The starting design is a 94-residue minibinder modelled against a bacterial acyl-CoA thioesterase.

Target sequence: MTELMLPNDANTLGNVLGGKVLHLVDIAAALAAHRHCRRQVVTASMDRVDFHHPVKIGQVMTLRASVNFVSRTSMEVGVKVLAENLMTGETRHTASAYATFVALDDLGHPTPVPPLEPVTDDDRRRMEEGQARRELRMAEIRRKKDRQSGSGRTESAR

Starting design: HDEDEDEEDEEDLDDKFNQQLKKMHLKKQKKAIEKLLKKNGNNKKAKKLLKKNLKMVEKLSKEGDVDDDEMEEFFEDFLEFFEFMFDEDEDDDQ

The two are predicted to dock like this:
Amino acid sequence: MTELMLPNDANTLGNVLGGKVLHLVDIAAALAAHRHCRRQVVTASMDRVDFHHPVKIGQVMTLRASVNFVSRTSMEVGVKVLAENLMTGETRHTASAYATFVALDDLGHPTPVPPLEPVTDDDRRRMEEGQARRELRMAEIRRKKDRQSGSGRTESAR
Amino acid sequence: HDEDEDEEDEEDLDDKFNQQLKKMHLKKQKKAIEKLLKKNGNNKKAKKLLKKNLKMVEKLSKEGDVDDDEMEEFFEDFLEFFEFMFDEDEDDDQ
Repeated sequence: MTELMLPNDANTLGNVLGGKVLHLVDIAAALAAHRHCRRQVVTASMDRVDFHHPVKIGQVMTLRASVNFVSRTSMEVGVKVLAENLMTGETRHTASAYATFVALDDLGHPTPVPPLEPVTDDDRRRMEEGQARRELRMAEIRRKKDRQSGSGRTESAR
Repeated sequence: HDEDEDEEDEEDLDDKFNQQLKKMHLKKQKKAIEKLLKKNGNNKKAKKLLKKNLKMVEKLSKEGDVDDDEMEEFFEDFLEFFEFMFDEDEDDDQ
């Protein structure tokens, strides 16, 4: 997915708004998930997005999304955001994002997704890293629920 | 010099981007939960859980600055809801 950054996408200093970048990330990720499962998808979670560099007006943004890991009804999609300076041809990695999508049938129930067949060593590495991220996420969910039940501390931070 | 390290107040820009991100996702998640409620109105347990998720989204949407820990907790609860629904459908011979 490739898009030119326009004046309406930027602040008065010519820096593209983070909301525009994240909107494109969400679209690119959802399309990758949909293409894998051929079902409606819903975003179940989005990991943090780190912006390393601003994107400027006139730069070309390329978003590369791939399904890294699948579970029975869910998929993790990784999105790599690149910005190209058209004057120099220089390309920078400006952000990475990971999102989890759930495939839904026509009744809105979770439905199985096709298995992911890794072809390259990069595919296998991304699958292993995605599995690790999921395991960490599930452990964090259980830890937070145990603290909420046991401590009487709810949504508030310490 | 154009690469001024305080060209953008890094604290303000990161906070502004993260708040815009959170609010955009909360709007999307609210719409998704409402659509799921329409399609799952016959499942009492799913309906109860989706209504809880909807209340969380509406609460977070009213906050001026959405806390990172609260946002993560909502995402984790929403993902866990789908895992629960799938496991229940398997047990119910779906």

The binder's first and third helices lie against a target strand running from V42 to M46. The first also reaches the target helix carrying L22 and D26, while the third extends to the target loops around R72 and P110. Every structure and every verdict on binding here comes from computation, not from experiment. Swaps are always in the binder, and each mutant is built on and compared with the baseline, the best design so far.

Q: H25 rests on target M46, L36 grazes target G108, and F86 lies against target R72, T73, P110 and P112. What do H25W, L36T and F86V do together?

A: They are predicted to be harmful, and the mutant has no reliable pose. Tryptophan may crowd the strand, or valine may leave the loops uncovered, but the effects cannot be separated.

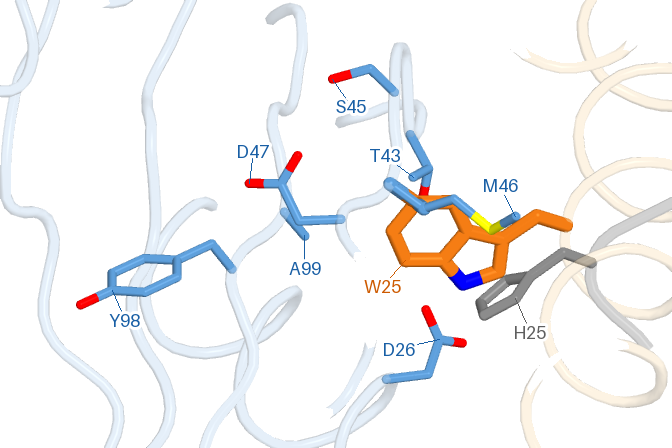
H25W near target T43, S45 and M46, with the old side chain gray, the new one orange and target residues blue. Each close-up shows one of several predicted models, with close polar atoms joined by dashes; the description keeps to bonds found in a majority of the models.

Q: K35 has no steady partner, and E80 forms a salt bridge with target K145. What follows from K35R with E80P?

A: The modelled interface deteriorates, and the binder's placement becomes uncertain. Proline removes a charge and lacks the backbone NH that a helix needs, making it the likelier cause.

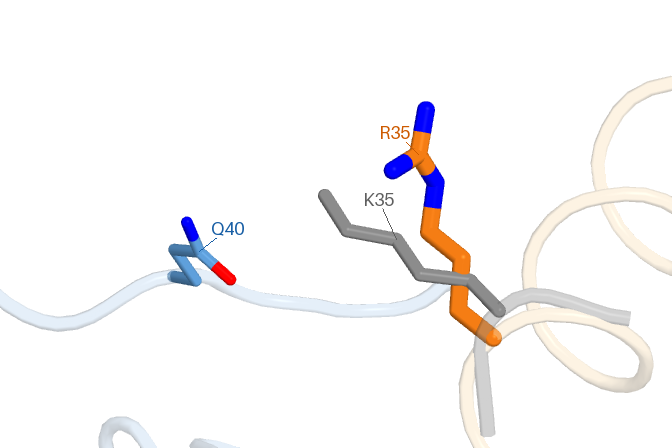
K35R beside target Q40, with the mutant overlaid on the earlier design's pose.

Q: K35 is free, F86 covers the target's R72 and P110 loops, and D89 brushes target H109 and P110. How does a mutant with K35M, F86Y and D89H fare?

A: The modelled interface improves, and this becomes the baseline. Y86 keeps a ring against target R72 and T73 and adds a hydrogen bond to R72. M35 just reaches target Q40 and L104, and H89 grazes target H109. The first helix gains contacts while the third loses some, including E80's salt bridge. Tyrosine's hydroxyl is a plausible contributor, though no swap is isolated.

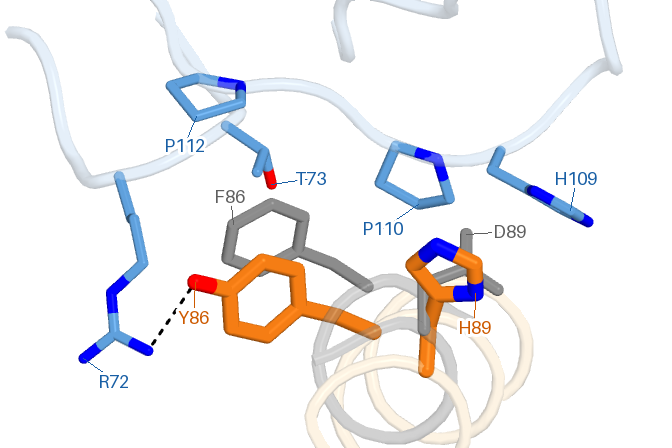
F86Y and D89H among target R72, T73, H109, P110 and P112.

Q: N18 sits against target R48 and V49 and hydrogen-bonds to the V49 backbone, while L21 touches target L22 and M46. What about N18I with L21M?

A: The pair is predicted to be very harmful, leaving no dependable pose. Isoleucine's side chain cannot hydrogen-bond, so the target backbone may lose a needed partner, although methionine could share the blame.

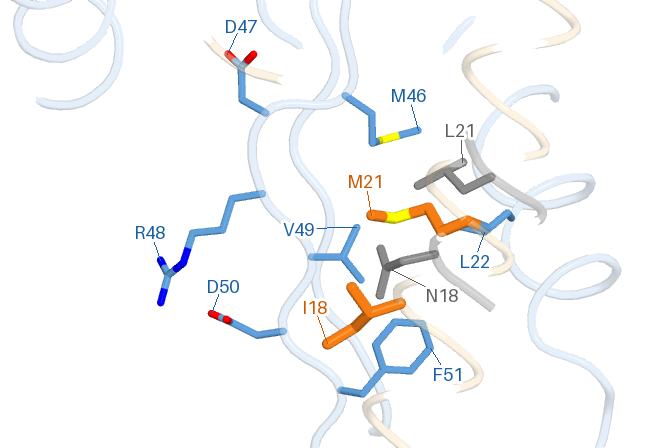
L21M and N18I near target L22, M46, R48 and V49.

Q: K39 hydrogen-bonds to the backbone of target D106, F75 lies on target S45 and M46, and F82 nestles among target V42, V102, L104 and P110. What comes of K39E, F75N and F82Y?

A: Together they are predicted to be harmless but bring no gain, so the baseline stands. E39 loses steady contact, N75 touches only target S45, and Y82 keeps the same hydrophobic neighbors. That patch seems to accept either ring.

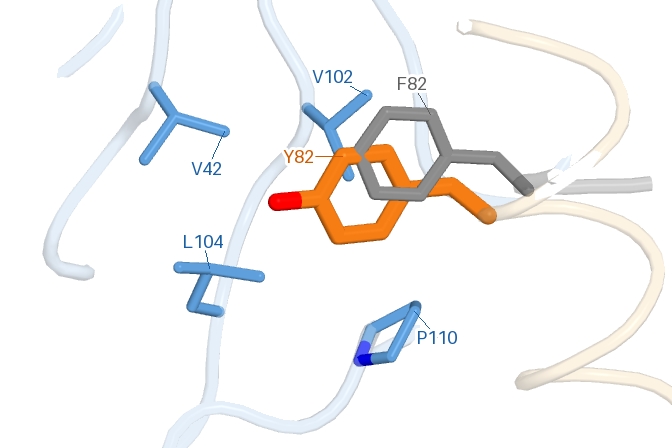
F82Y with target V42, V102, L104 and P110.

Q: L21 contacts target L22 and M46, L36 rests on target G108, and N40 hydrogen-bonds to target H109. How do L21F, L36E and N40Q turn out?

A: The modelled interface deteriorates sharply, and no trustworthy pose emerges. A rigid ring may fit poorly at 21, glutamate puts charge at a nonpolar contact, and glutamine may overshoot target H109. Any of these could matter.

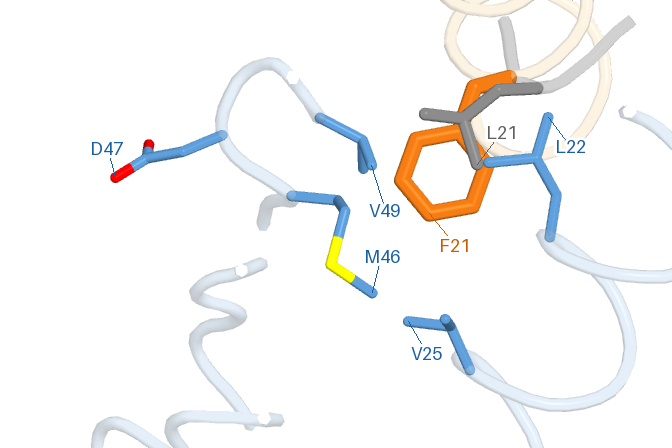
L21F near target L22, V25, M46 and V49.

Q: Q29 hydrogen-bonds to the backbone of target T43, and E76 lies against target K144. What is the effect of Q29Y plus E76Q?

A: This mutant is predicted to be harmful. Y29 touches target T43 without the hydrogen bond, and Q76 shifts to target I141. Losing a backbone bond and an acid near lysine may outweigh the contacts recovered along the third helix.

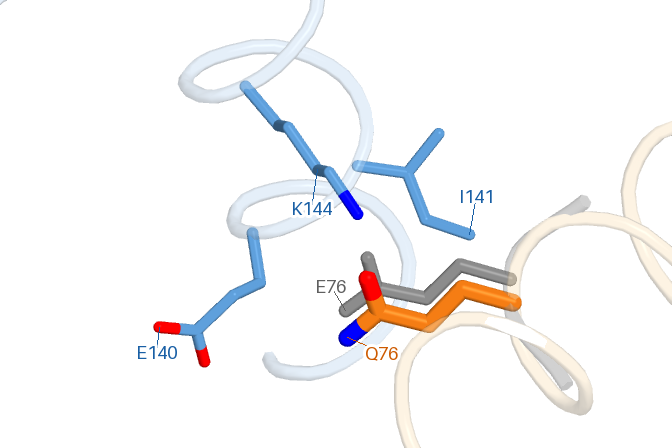
E76Q beside target E140, I141 and K144.

Q: L21 sits on target L22 and M46. What happens with L21R alone?

A: The modelled interface holds level, and the baseline keeps leucine. R21 retains both neighbors, reaches target D47 and R48, and hydrogen-bonds to the backbone of target M46 and D47. Its flexible stem probably stands in for leucine, while contacts lost elsewhere may offset the new bonds.

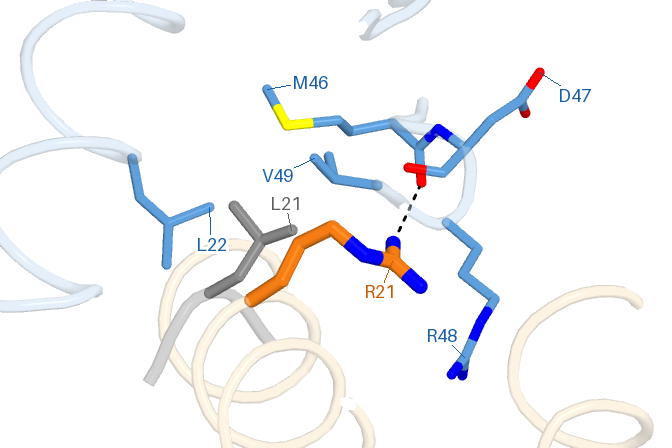
L21R with target L22, M46, D47 and R48.

Q: D15 forms a salt bridge with target R48, F75 covers target S45 and M46, and F82 fills the patch around target V102. Where do D15N, F75W and F82I lead?

A: The modelled interface deteriorates. N15 has no steady partner, W75 lies along target T43, A44 and S45, and I82 keeps target V102 and P110 but loses V42 and L104. The missing charge and thinner hydrophobic cover are both plausible costs.

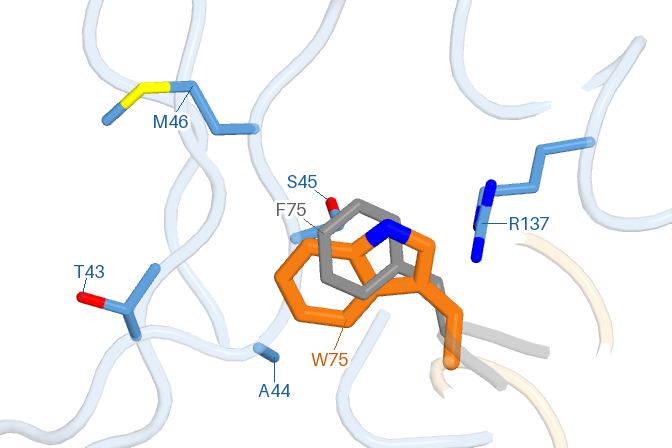
F75W along target T43, A44, S45 and M46.

Q: N18 bonds to the backbone of target V49, and E80 now simply rests against target K145. What do N18V and E80A bring?

A: They are predicted to be severely harmful, with no well-defined pose. Both mutants that make position 18 hydrophobic fare very badly, pointing to asparagine's hydrogen bond, though each carries another swap.

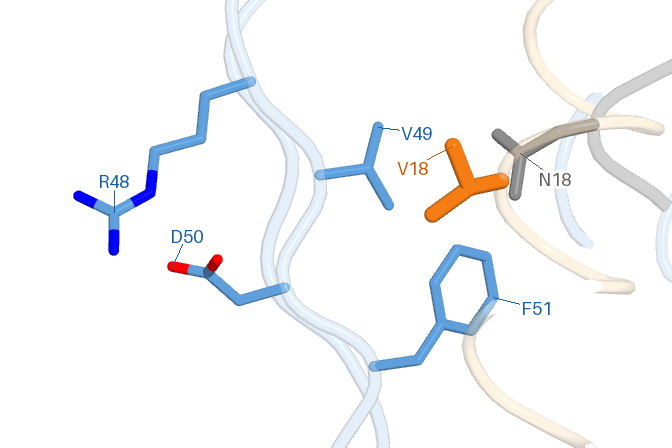
N18V near target R48, V49, D50 and F51.

Q: F17 touches target G18 and F51, while K39 bonds to the backbone of target D106 and lies against D106 and L107. How does F17M with K39L compare?

A: The pair is predicted to be harmless, without displacing the baseline. M17 keeps the same partners, and L39 settles on target L107 and G108. As with K39E, lysine's hydrogen bond looks dispensable.

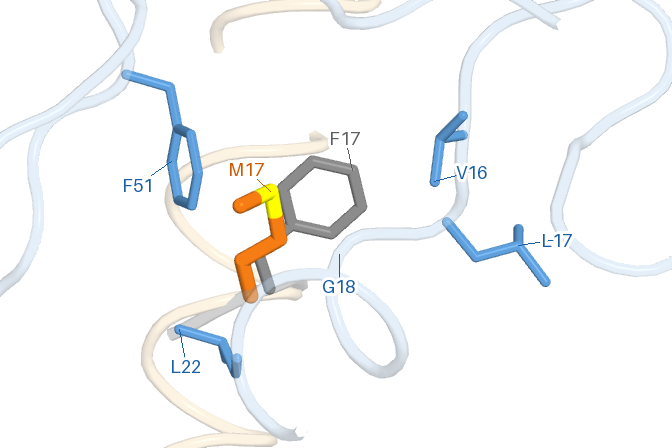
F17M near target G18, L22 and F51.

Q: E73 only skims target K144. What does E73V do?

A: The modelled interface is essentially unchanged, and the swap is not kept. V73 brushes target Q148 instead, probably trading one marginal contact for another.

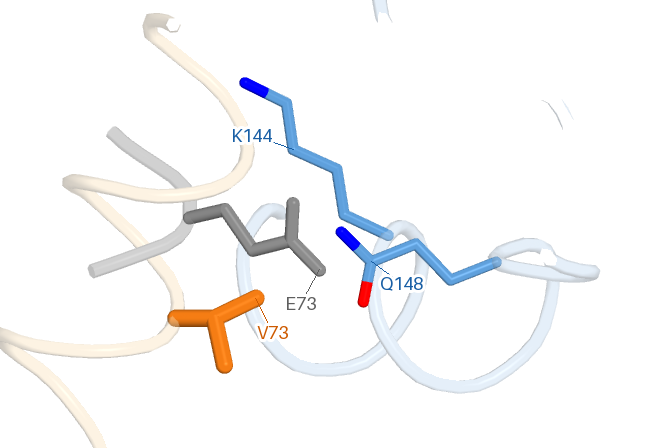
E73V with target K144 and Q148.

Q: L21 meets target L22 and M46, K39 meets target D106 and L107, and F82 covers the patch around target V102. What results from L21F, K39L and F82S?

A: The combination is predicted to be harmful, and its pose is unreliable. K39L was tolerated earlier, so suspicion falls on the ring at 21 or on serine, which is too small and polar to cover the hydrophobic patch.

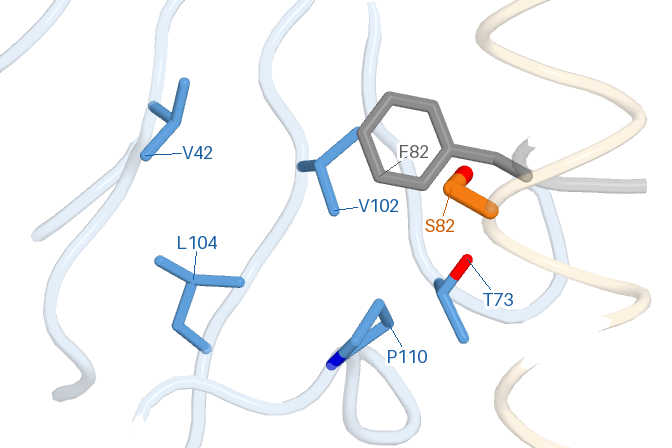
F82S among target V42, V102, L104 and P110.

Q: F75 rests on target S45 and M46. What does F75Q do on its own?

A: The modelled interface improves greatly, giving a new baseline. Q75 stays against target S45 and hydrogen-bonds to the M46 backbone. Binder Q29 also gains a bond to the backbone of target A44, and binder F78 settles on A44. The strand's exposed backbone seems to favor an amide that can reach it; the shorter N75 made no such bond.

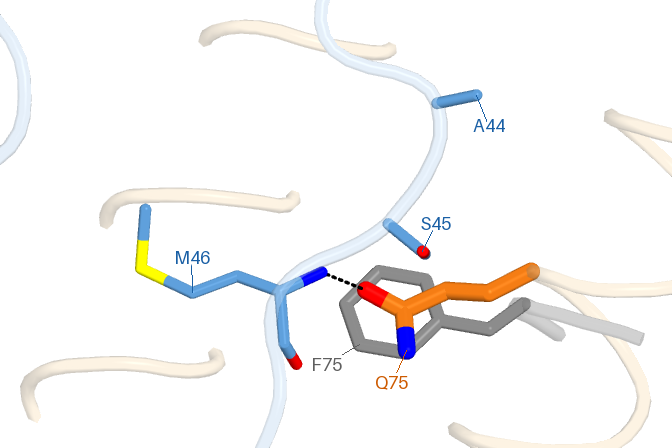
F75Q beside target A44, S45 and M46.

Q: In this baseline, F17 touches target G18, L22, V49 and F51. What about F17M alone?

A: It is predicted to be harmless, with no advantage, so phenylalanine stays. M17 keeps target G18 and F51 but loses L22 and V49, suggesting that partial hydrophobic cover suffices here.

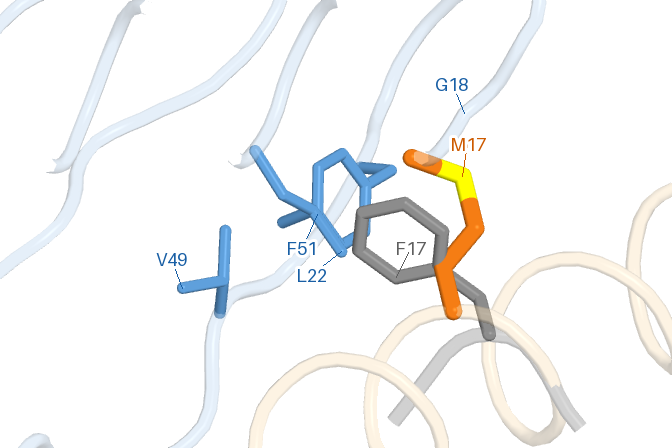
F17M with target G18, L22, V49 and F51.

Q: F78 lies on target V42 and A44. How does F78W fare?

A: The modelled interface neither improves nor deteriorates appreciably, and the baseline stays. W78 keeps both contacts and hydrogen-bonds to the backbone of target T43. Binder H89 gains a bond to target H109, but binder Q29 loses its bond to target A44, so the changes may cancel.

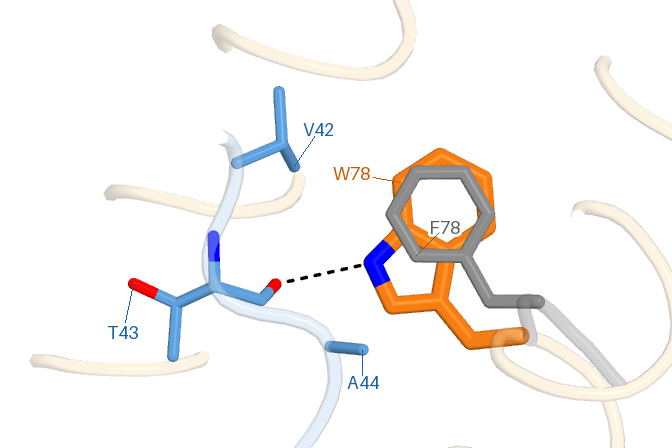
F78W over target V42, T43 and A44.

Q: H25 sits against target T43 and M46, and E73 now hydrogen-bonds to target Q148. What follows from H25I with E73D?

A: The pair is predicted to be helpful and is carried forward. I25 keeps the same neighbors, while D73 forms a salt bridge with target K144. Isoleucine may suit the methionine surface better, and the charge pair may help, but neither swap is tested alone.

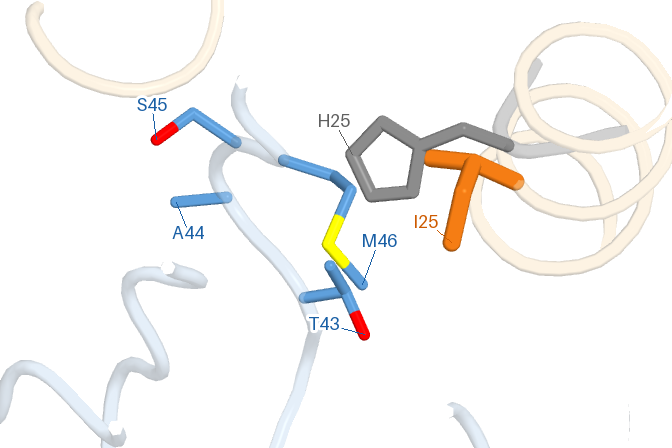
H25I beside target T43, A44, S45 and M46.

That mutant is the best design overall. It carries H25I, K35M, E73D, F75Q, F86Y and D89H, and its confidently modelled interface is predicted to be far better than the starting one.

Final design: HDEDEDEEDEEDLDDKFNQQLKKMILKKQKKAIEMLLKKNGNNKKAKKLLKKNLKMVEKLSKEGDVDDDEMEDFQEDFLEFFEFMYDEHEDDDQ

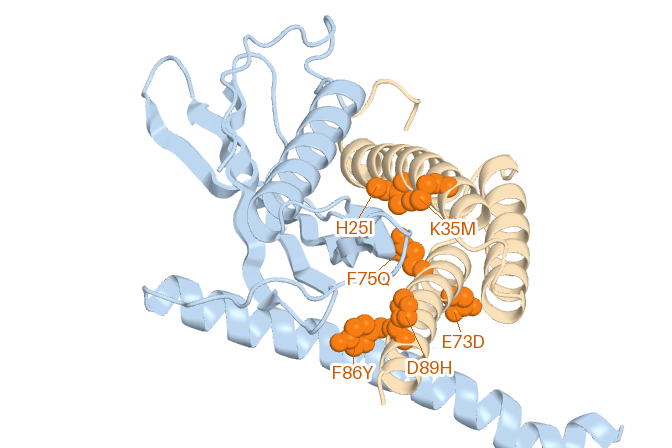
The whole final complex, with the target pale blue, the binder pale orange and side chains that differ from the start as orange spheres.

Above all, the predictions favor amide side chains that hydrogen-bond to the target's exposed backbone: binder N18 to target V49, Q29 to target T43 and A44, and Q75 to target M46. Glutamine at 75 has the clearest support, since that swap was made alone.

Around these bonds, the predictions favor nonpolar cover: an aromatic ring at binder 82 for target V42, V102, L104 and P110, another at 78 for target V42 and A44, phenylalanine or methionine at 17, and leucine at 21, where arginine also serves. Isoleucine at 25 and tyrosine at 86 belong to improved mutants, though their individual shares are unknown. At the rim, binder acids meet target bases, with D15 facing R48, D87 facing R72, and D73, E76 and E80 facing K144 and K145. Binder position 39 appears permissive.

The predictions argue against hydrophobic residues at binder 18 or 29, phenylalanine at 21, smaller side chains at 82, tryptophan at 25 and proline within the third helix. All of these warnings come from mutants with several swaps, so they remain inferences.